# Recognition of the helical surface of FlgN by an antibody Fv

The target was FlgN, a flagellar export chaperone from Enterocloster.

Target sequence: MRAPAELLPVLVRLADVLKRLNRAEEEKAAAASQGHHQLLDPILTEEQALILELRGLEQRRLSVLKAAGLEQATVSQLLEQEDNEGKERLSPVFEELTQAAGRLRETKESADRILNVRLRQIQHISGLSGGPHYDEYG

Starting design: VH: EVQLQQSGAELARPGASVKLSCKASGYTFTDSIMQWVKQRPGQGLEWIGAIFIENGITRYIQNFKGKATLTADKSSSTAYMQLSSLASEDSAVYYCARSAPYEDPGLMRYWGQGTSVTVSS VL: DIVMTQSPASLSMAIGEKVTIRCITSTDVKYSLNWYQQKPGEPPKLLISEVIIRVPGVPSRFSSSGYGTDFVFTIENMLSEDVADYYCLQYGHFPLTFGGGTKLEIK

Folding the sequences together gives this model.
């Protein structure tokens, strides 16, 4: 069964939010390394807002896939069911998601080390513990 | 069924403040954004700002920074907007709006009925 | 802030005709654009989200297309009940911004 039309807008939005989270983590690391600790509260506040957006979008992604009976499909399985036009639409977005999620993991580890900050709450924000990164399941 | 019940009409003098409320009912969900929209008589829709209910984080369009203050009370499922230093251009209908469960939290699917604010001397 | 250019500002159409409303954004919003309908004395009503997703219960004569910066909203076979104001909204970037609106009337 081909991916539902609703999937693409959700994936595009998810990739955007992940990229914005990466920038927030980089800003956090920069503020800490430069001794600009007064900047940390605004950055952390923005990060928390982005986490809420990410969580809501991940719930929407799962809901869209579940409604189509595709909640267990891997990225490879979804792409296999698409014609060339569908693959051209979806493949770049899945690649972007994979890169953004991977970079976020690395960025969070760097920022945590610099700030000497615990990341327990942040582990829930990535959605990566629950699997927004499709290739991890396939 | 999701419902947003807004407080009643406000009549205010220039320079005063008013606090509008928007009570959500009909279902429980987490990770929600309440948004506020202004509409002057015979005019289009103007976005004011949003509040992330879980943590109280707010966003405003520039024209409303300092004019509007958004707050929320999670225990009563009520969002508030305070408008300060009222002037004639603040006379409008003000709407609250939010998304449904399993939607992009930036969507405005459910709308309150609107609260009319009239500023007169 | 993203500037929204919605056209036309007003439109008079006969019943059965095709209605076309455009929305152009100053910055790429990808799929983060919605269409709202508002009738006098009522709050706005979401008709189409994410450019292409019709809200359940919205008739199939309503549709939308586009991506990025150029979007089109269409009503096939206008009915008298479609008389309303129509707005596009981008939500890809804070602050959210509405188009200026289109007043749709029967000729």
């Amino acid at each position: 069964m081909r991916a539902p039309a609703e999937l693409l807008p959700v994936l595009v939005r998810l990739a955007d939010v992940l990229k914005r989270l990466n920038r927030a983590e980089e800003e956090k690391a920069a503020a800490a390394s430069q001794g600009h600790h007064q900047l940390l509260d605004p950055i952390l506040t923005e990060e928390q807002a982005l986490i809420l957006e990410l969580r809501g979008l991940e719930q929407r992604r799962l809901s869209v896939l579940k409604a189509a009976g595709l909640e267990q499909a891997t990225v490879s399985q979804l792409l296999e069911q698409e014609d060339n036009e569908g693959k051209e639409r979806l493949s770049p977005v899945f690649e972007e998601l994979t890169q953004a999620a991977g970079r976020l993991r690395e960025t969070k580890e760097s920022a945590d080390r610099i700030l000497n900050v615990r990341l327990r709450q942040i582990q829930h924000i990535s959605g990566l513990s629950g699997g927004p990164h499709y290739d991890e399941y396939g | 069924e999701v419902q947003l019940q807004q407080s009643g009409a406000e009549l205010a003098r220039p320079g005063a403040s008013v606090k509008l409320s928007c009570k959500a009912s009909g279902y429980t969900f987490t990770d929600s954004i309440m948004q506020w929209v202004k509409q002057r008589p015979g005019q289009g829709l103007e976005w004011i700002g949003a509040i992330f209910i879980e943590n109280g984080i707010t966003r405003y369009i520039q024209n409303f920074k300092g004019k509007a203050t958004l707050t929320a009370d999670k225990s009563s499922s009520t969002a508030y907007m305070q408008l300060s230093s009222l002037a004639s251009e603040d006379s409008a209908v003000y709407y609250c709006a939010r998304s449904a469960p399993y939607e992009d939290p930036g969507l405005m699917r459910y709308w309150g009925q609107g609260t009319s604010v009239t500023v007169s001397s | 802030d993203i500037v929204m250019t919605q056209s036309p500002a007003s439109l008079s159409m006969a019943i059965g005709e095709k209605v076309t409303i455009r929305c152009i954004t100053s910055t790429d919003v990808k799929y983060s654009l919605n269409w709202y309908q508002q009738k006098p004395g009522e709050p706005p009503k979401l008709l189409i989200s994410e450019v292409i997703i019709r809200v359940p219960g919205v008739p199939s004569r309503f549709s939308s297309s586009g991506y990025g910066t150029d979007f089109v909203f269409t009503i096939e076979n206008m009915l008298s009940e479609d008389v309303a104001d129509y707005y596009c909204l981008q939500y890809g970037h804070f602050p959210l911004t509405f188009g200026g609106g289109t007043k749709l009337e029967i000729k």

The site was helical, mixing small and nonpolar side chains (Pro9, Val12, Ala49, Leu52, Leu57) with charged ones (Arg13, Arg20, Glu46, Glu53, Arg55, Arg60). Numbering runs sequentially along each chain, not by an antibody scheme. Binder residues are marked VH or VL, and unmarked residues belong to FlgN.

No binding was measured; every structure and outcome here was computed. Each variant was made from, and compared with, the best design up to that point, called the working design.

## 1. VH D31Q + VL Y31L

VH Asp31 formed a salt bridge with Arg55, and VL Tyr31 lay against Leu8, Pro9 and Val12. The variant was predicted to be a weaker binder than the starting design, which was retained. It could not be placed reliably on the target. Losing either the charge or the broad ring may have been responsible.

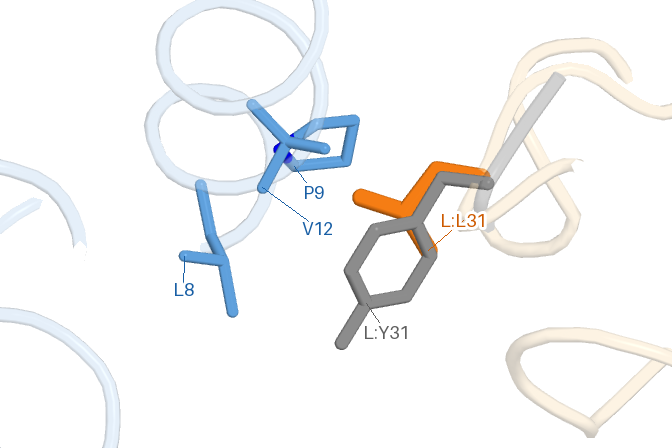
VL Y31L, laid onto the earlier design's pose beside Leu8, Pro9 and Val12, with the old side chain gray, the new one orange and target residues blue. Only one of the repeated predictions is pictured each time, with dashes for its possible hydrogen bonds; the text follows the consensus of the predictions, so the two can differ.

## 2. VH F52Y

VH Phe52, in CDR-H2, rested on Ala49, Leu52 and Glu53. Predicted affinity following the swap turned out much higher, and the variant became the working design. Tyrosine preserved the packing and added a hydrogen bond to Glu53. The gain probably came from the hydroxyl, which suits a nonpolar patch bordered by a carboxylate.

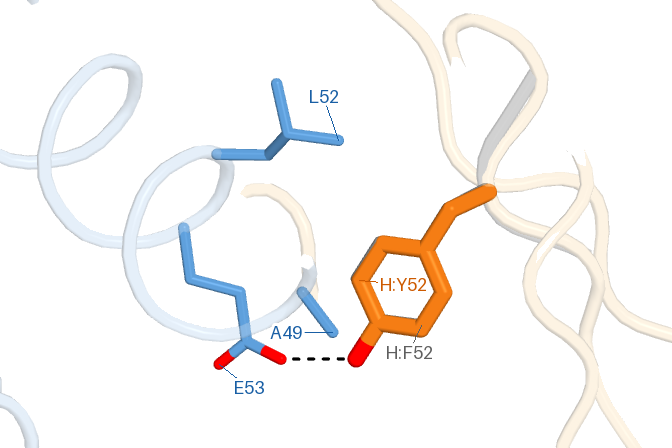
VH F52Y with Ala49, Leu52 and Glu53.

## 3. VH I57T + VH P105I

VH Ile57 covered Thr45, Gln48 and Ala49, while VH Pro105 touched Glu53 and Leu57. Relative to the working design, the pair weakened the modelled association and was dropped. VH Thr57 hydrogen-bonded to Gln48, and VH Arg59 reached Ala49, but VH Ile105 only grazed Arg13 and Glu53. The new contacts apparently did not repay the packing lost at the swapped positions.

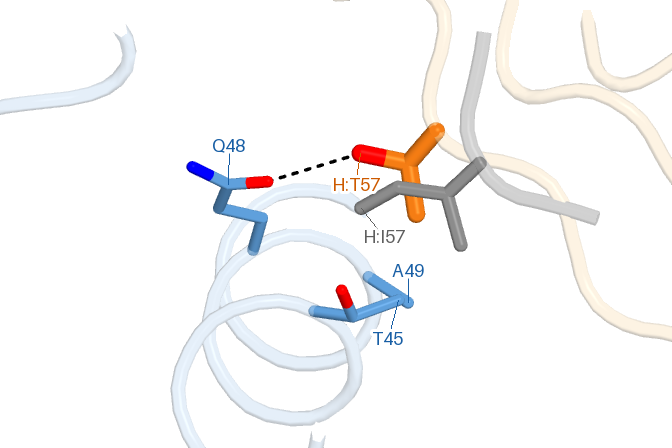
VH I57T with Thr45, Gln48 and Ala49.

## 4. VH R59P + VL Y31V

VH Arg59 paired with Glu46, and VL Tyr31 spanned Leu8, Pro9 and Val12. This variant was predicted to bind far more weakly and was discarded. No dependable binding mode emerged. Proline cannot form a salt bridge and may distort the backbone, while valine covers much less surface than tyrosine; either could have mattered.

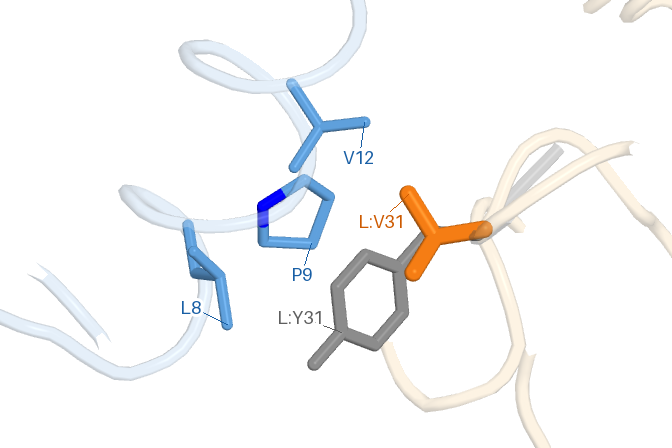
VL Y31V with Leu8, Pro9 and Val12.

## 5. VH Y52F + VH Y102G + VH P105F

VH Tyr52 held its patch and hydrogen-bonded to Glu53. In CDR-H3, VH Tyr102 touched Gln59, and VH Pro105 met Glu53 and Leu57. Computed affinity came out lower, so the working design stood. VH Phe52 retained Ala49 and Leu52 but lost Glu53, VH Gly102 skimmed Gln59 and Arg60, and VH Phe105 contacted Glu53 without Leu57. Undoing the swap of variant 2 probably explained at least part of the decline.

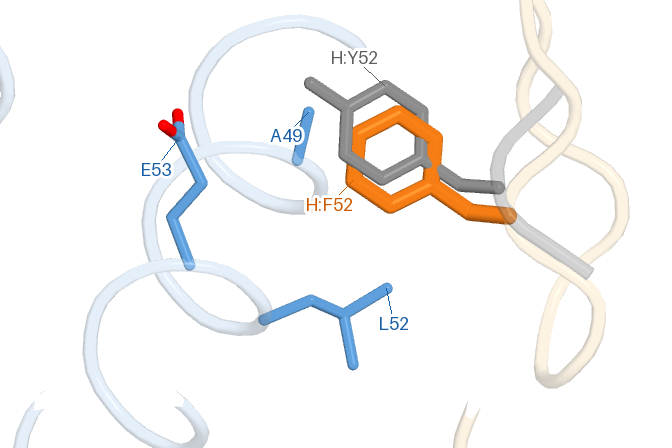
VH Y52F with Ala49, Leu52 and Glu53.

## 6. VH Y52I + VL Y91E + VL G92Y

Along with VH Tyr52, these swaps replaced VL Tyr91, which leaned on Arg13, and VL Gly92, whose backbone hydrogen-bonded to Arg20. Together they greatly weakened the predicted association and were not kept. The Fv's position became uncertain. Isoleucine lacks both the ring and the hydroxyl of VH Tyr52, a plausible cause, though the VL swaps could have contributed.

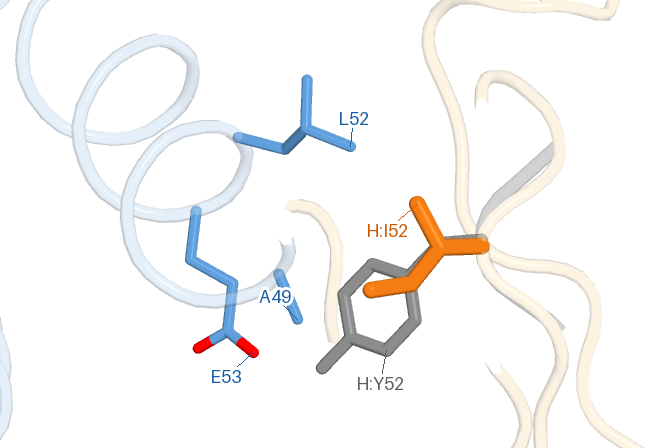
VH Y52I, laid onto the earlier design's pose, with Ala49, Leu52 and Glu53.

## 7. VH G106F + VL G92L

VH Gly106 had no steady contact, and VL Gly92 reached Arg20 through its backbone. The variant was predicted to be a stronger binder and became the working design. VH Phe106 settled against Glu53, and VL Leu92 against Asp16 with the backbone bond intact. VH Tyr102 also gained contact with Ser63. Side chains replacing the glycines probably filled unused space, since even charged residues offer carbon atoms to pack against. Neither swap was tested alone.

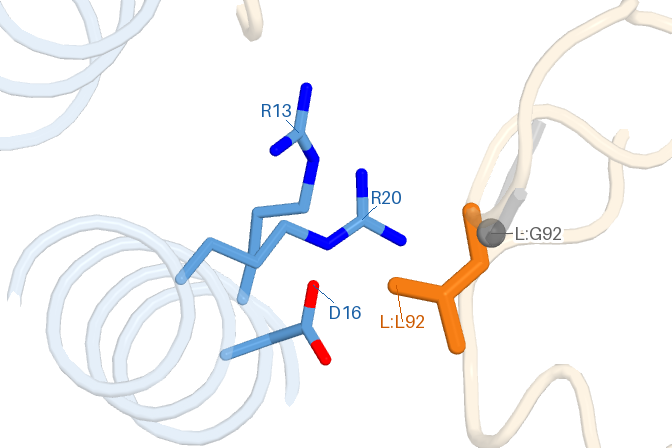
VL G92L with Arg13, Asp16 and Arg20.

## 8. VH E54L + VH F106M + VL Y31L

VH Glu54 touched Leu52 and paired with Arg55, VH Phe106 lay on Glu53, and VL Tyr31 covered Leu8, Pro9 and Val12. Expected affinity after these swaps was lower, and they were dropped.

VH Leu54 kept Leu52 but lost the salt bridge, VH Met106 only brushed Arg13 and Glu53, and VL Leu31 missed Val12. VL Leu92 and VL His93 also lost their hydrogen bonds to Arg20. These losses seemingly outweighed a new salt bridge from VL Lys30 to Glu96 and added packing of VH Asp104 and VL Tyr91 against Arg13.

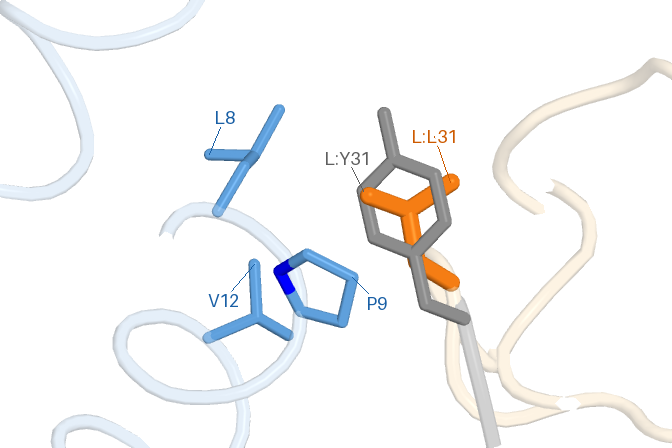
VL Y31L with Leu8, Pro9 and Val12.

## 9. VH Y52D + VH E54Y

VH Tyr52 and VH Glu54 shared Leu52 and bonded to Glu53 and Arg55, respectively. Replacing both sharply weakened the modelled association, and the working design stayed. No credible arrangement of the complex was found. Aspartate would put negative charge near Glu53, while tyrosine would remove the charge facing Arg55, so both swaps probably mismatched this helix.

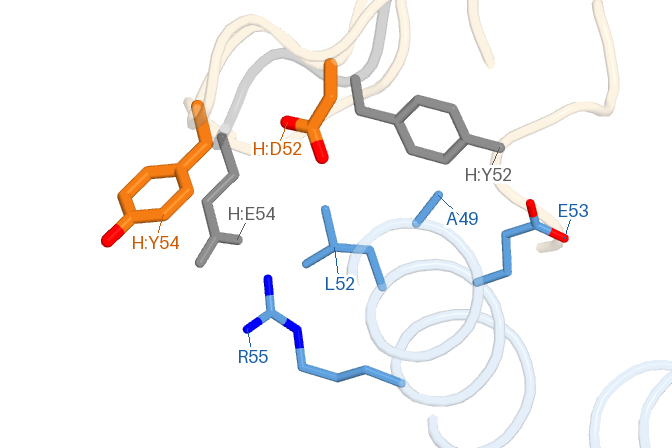
VH Y52D + VH E54Y, laid onto the earlier design's pose, with Ala49, Leu52, Glu53 and Arg55.

## 10. VH Y52R + VL K30Y + VL Y91T

VH Tyr52 occupied its usual patch, VL Lys30 touched Val12 near the like-charged Lys19, and VL Tyr91 grazed Arg13. The variant was predicted to be a much weaker binder and was set aside. Its placement was unreliable. Any benefit from removing the repulsion with Lys19, or from offering arginine to Glu53, was perhaps overwhelmed by the loss of the VH Tyr52 ring.

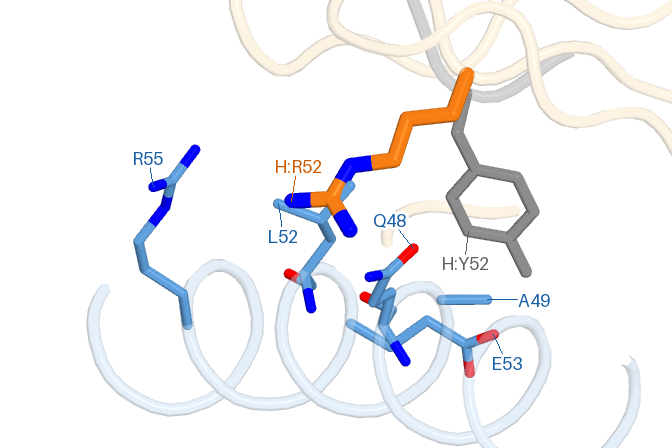
VH Y52R, laid onto the earlier design's pose, with Gln48, Ala49, Leu52, Glu53 and Arg55.

## 11. VH Y52M + VH E103W + VL E50Y

Besides VH Tyr52, this variant changed VH Glu103, loosely adjacent to Gly56 and Arg60, and VL Glu50, which touched Pro9 and paired with Arg60. Computed affinity turned out far lower, and nothing was carried forward. The model gave no trustworthy complex. Methionine could not reproduce the tyrosine's hydrogen bond, and removing the acidic side chains near Arg60 may have compounded the loss.

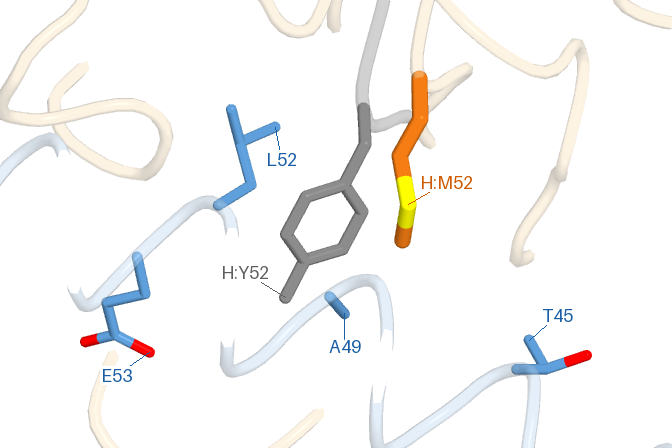
VH Y52M with Thr45, Ala49, Leu52 and Glu53.

## 12. VH Y102S + VH D104E + VL I53F

VH Tyr102 touched Ser63, VH Asp104 paired with Arg13 and contacted Leu57, and VL Ile53 met Glu6. The swaps left the predicted association about the same and were not adopted. VH Glu104 kept the salt bridge but packed against Arg60, while VH Ser102 made only glancing contacts. VL Phe53 reached Ala5 as well as Glu6, but VL Ile52 lost Ala5 and Pro9. Gains and losses may have cancelled.

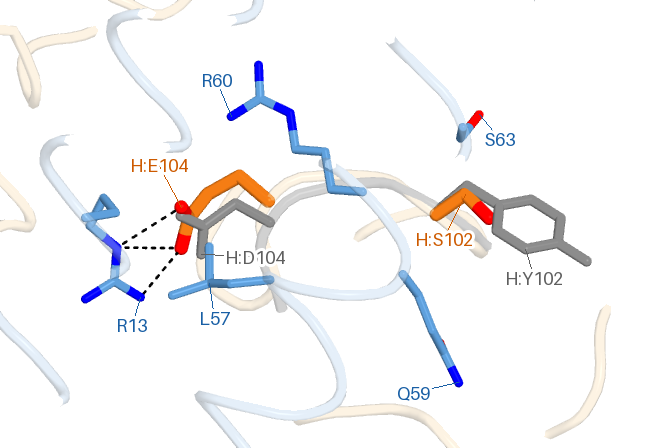
VH D104E + VH Y102S with Arg13, Leu57, Gln59, Arg60 and Ser63.

## 13. VH P105A

In the working design, VH Pro105 sat against Gly56 and Leu57. The alanine variant was predicted to bind more weakly, so proline stayed. VH Ala105 made no lasting contact, and VH Tyr102 lost Ser63. Since the larger isoleucine and phenylalanine had also missed Leu57, proline probably offered a particular fit and loop shape that bulk alone could not supply.

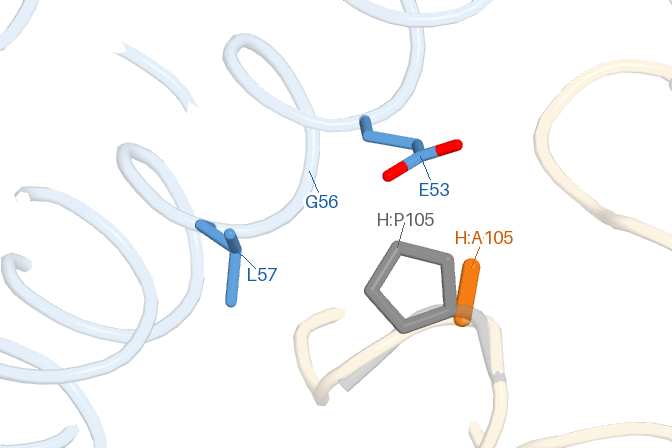
VH P105A with Glu53, Gly56 and Leu57.

## 14. VH Y52R + VH R59G

VH Tyr52 hydrogen-bonded to Glu53, and VH Arg59 formed salt bridges with Glu46 and Glu53. Modelled affinity following the swaps was much lower, and they were discarded. The binding geometry could not be established. Arginine at VH position 52 apparently could not make up for losing both the ring and the original arginine's ion pairs.

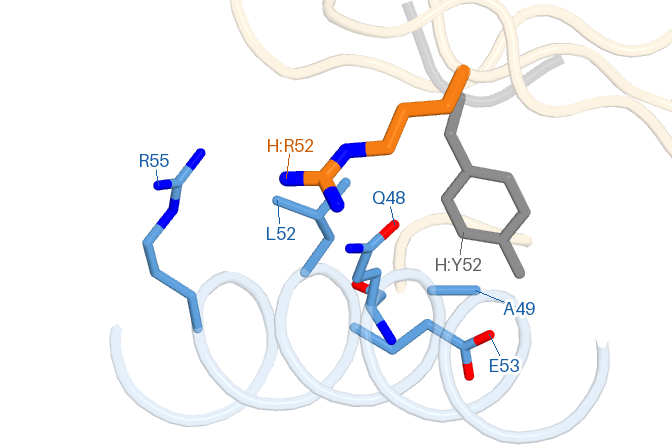
VH Y52R, laid onto the earlier design's pose, with Gln48, Ala49, Leu52, Glu53 and Arg55.

## 15. VH Y102G + VH L107Q + VL I53T

VH Tyr102 touched Ser63, VH Leu107 had no steady contact, and VL Ile53 met Glu6. Relative to the working design, the swaps strengthened the predicted association, and all were carried forward. VH Gly102 merely skimmed Gln59, Arg60 and Ser63, VH Gln107 stayed unengaged, and VL Thr53 kept Glu6. VH Arg59 lost its salt bridge to Glu53, and VL Glu50 lost Pro9. The contacts did not explain the gain, and no single swap could be credited.

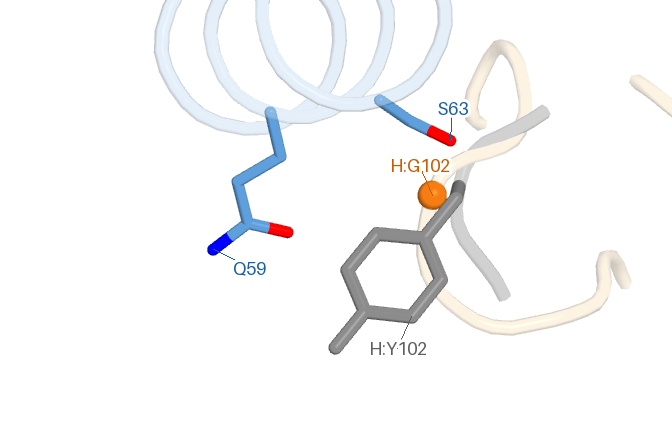
VH Y102G with Gln59 and Ser63.

## 16. VL T53N

VL Thr53, in CDR-L2, rested against Glu6. The asparagine variant was essentially no different in predicted binding, and threonine was retained. VL Asn53 kept the same contact, suggesting that either small polar side chain could serve there.

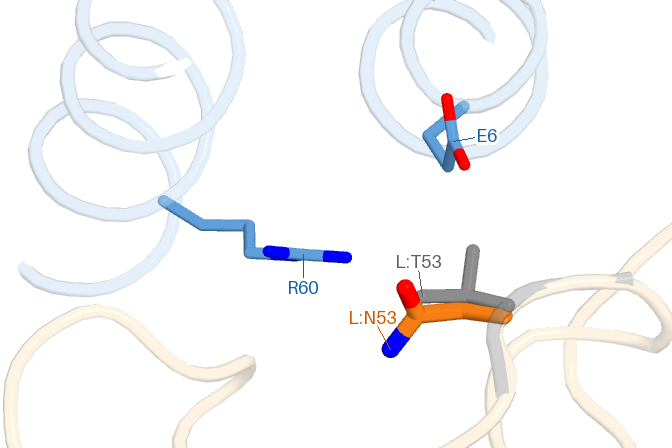
VL T53N with Glu6 and Arg60.

## What FlgN asks of a binder

The best design overall was variant 15, carrying VH F52Y + Y102G + G106F + L107Q and VL I53T + G92L. It was predicted to bind far better than the starting design, with a confidently modelled interface.

Final design: VH: EVQLQQSGAELARPGASVKLSCKASGYTFTDSIMQWVKQRPGQGLEWIGAIYIENGITRYIQNFKGKATLTADKSSSTAYMQLSSLASEDSAVYYCARSAPGEDPFQMRYWGQGTSVTVSS VL: DIVMTQSPASLSMAIGEKVTIRCITSTDVKYSLNWYQQKPGEPPKLLISEVITRVPGVPSRFSSSGYGTDFVFTIENMLSEDVADYYCLQYLHFPLTFGGGTKLEIK

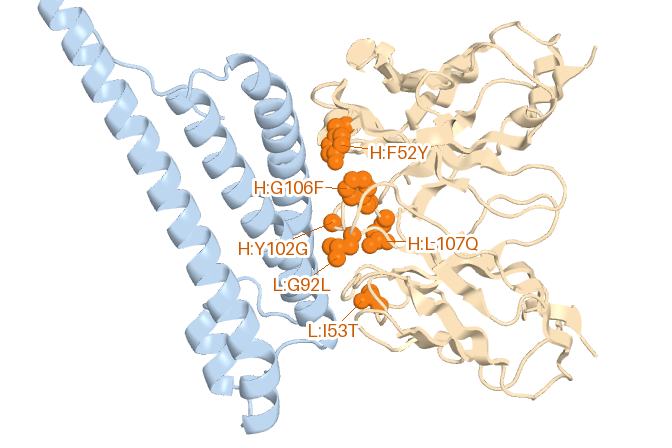
The whole final complex, with the target pale blue, the binder pale orange and side chains that differ from the start as orange spheres.

The predictions most clearly favored tyrosine at VH 52, covering Ala49 and Leu52 and hydrogen-bonding to Glu53, and proline at VH 105, against Gly56 and Leu57. Single swaps supported both choices.

On less direct evidence, they favored broad packing from VH Ile57 over Thr45, Gln48 and Ala49, and from VL Tyr31 over Leu8, Pro9 and Val12. VH Phe106 and VL Leu92 were favored together over glycines, with VL Leu92 and VL His93 hydrogen-bonding to Arg20. The best design also kept complementary charges: VH Glu54 for Arg55, VH Arg59 for Glu46, VH Asp104 for Arg13 and VL Glu50 for Arg60. VH 102 needed no ring, and VL 53 accepted varied side chains.

The predictions argued against replacing VH Pro105, shrinking VL Tyr31, breaking those salt bridges or putting a nonaromatic residue at VH 52, although most such changes were seen only in combination.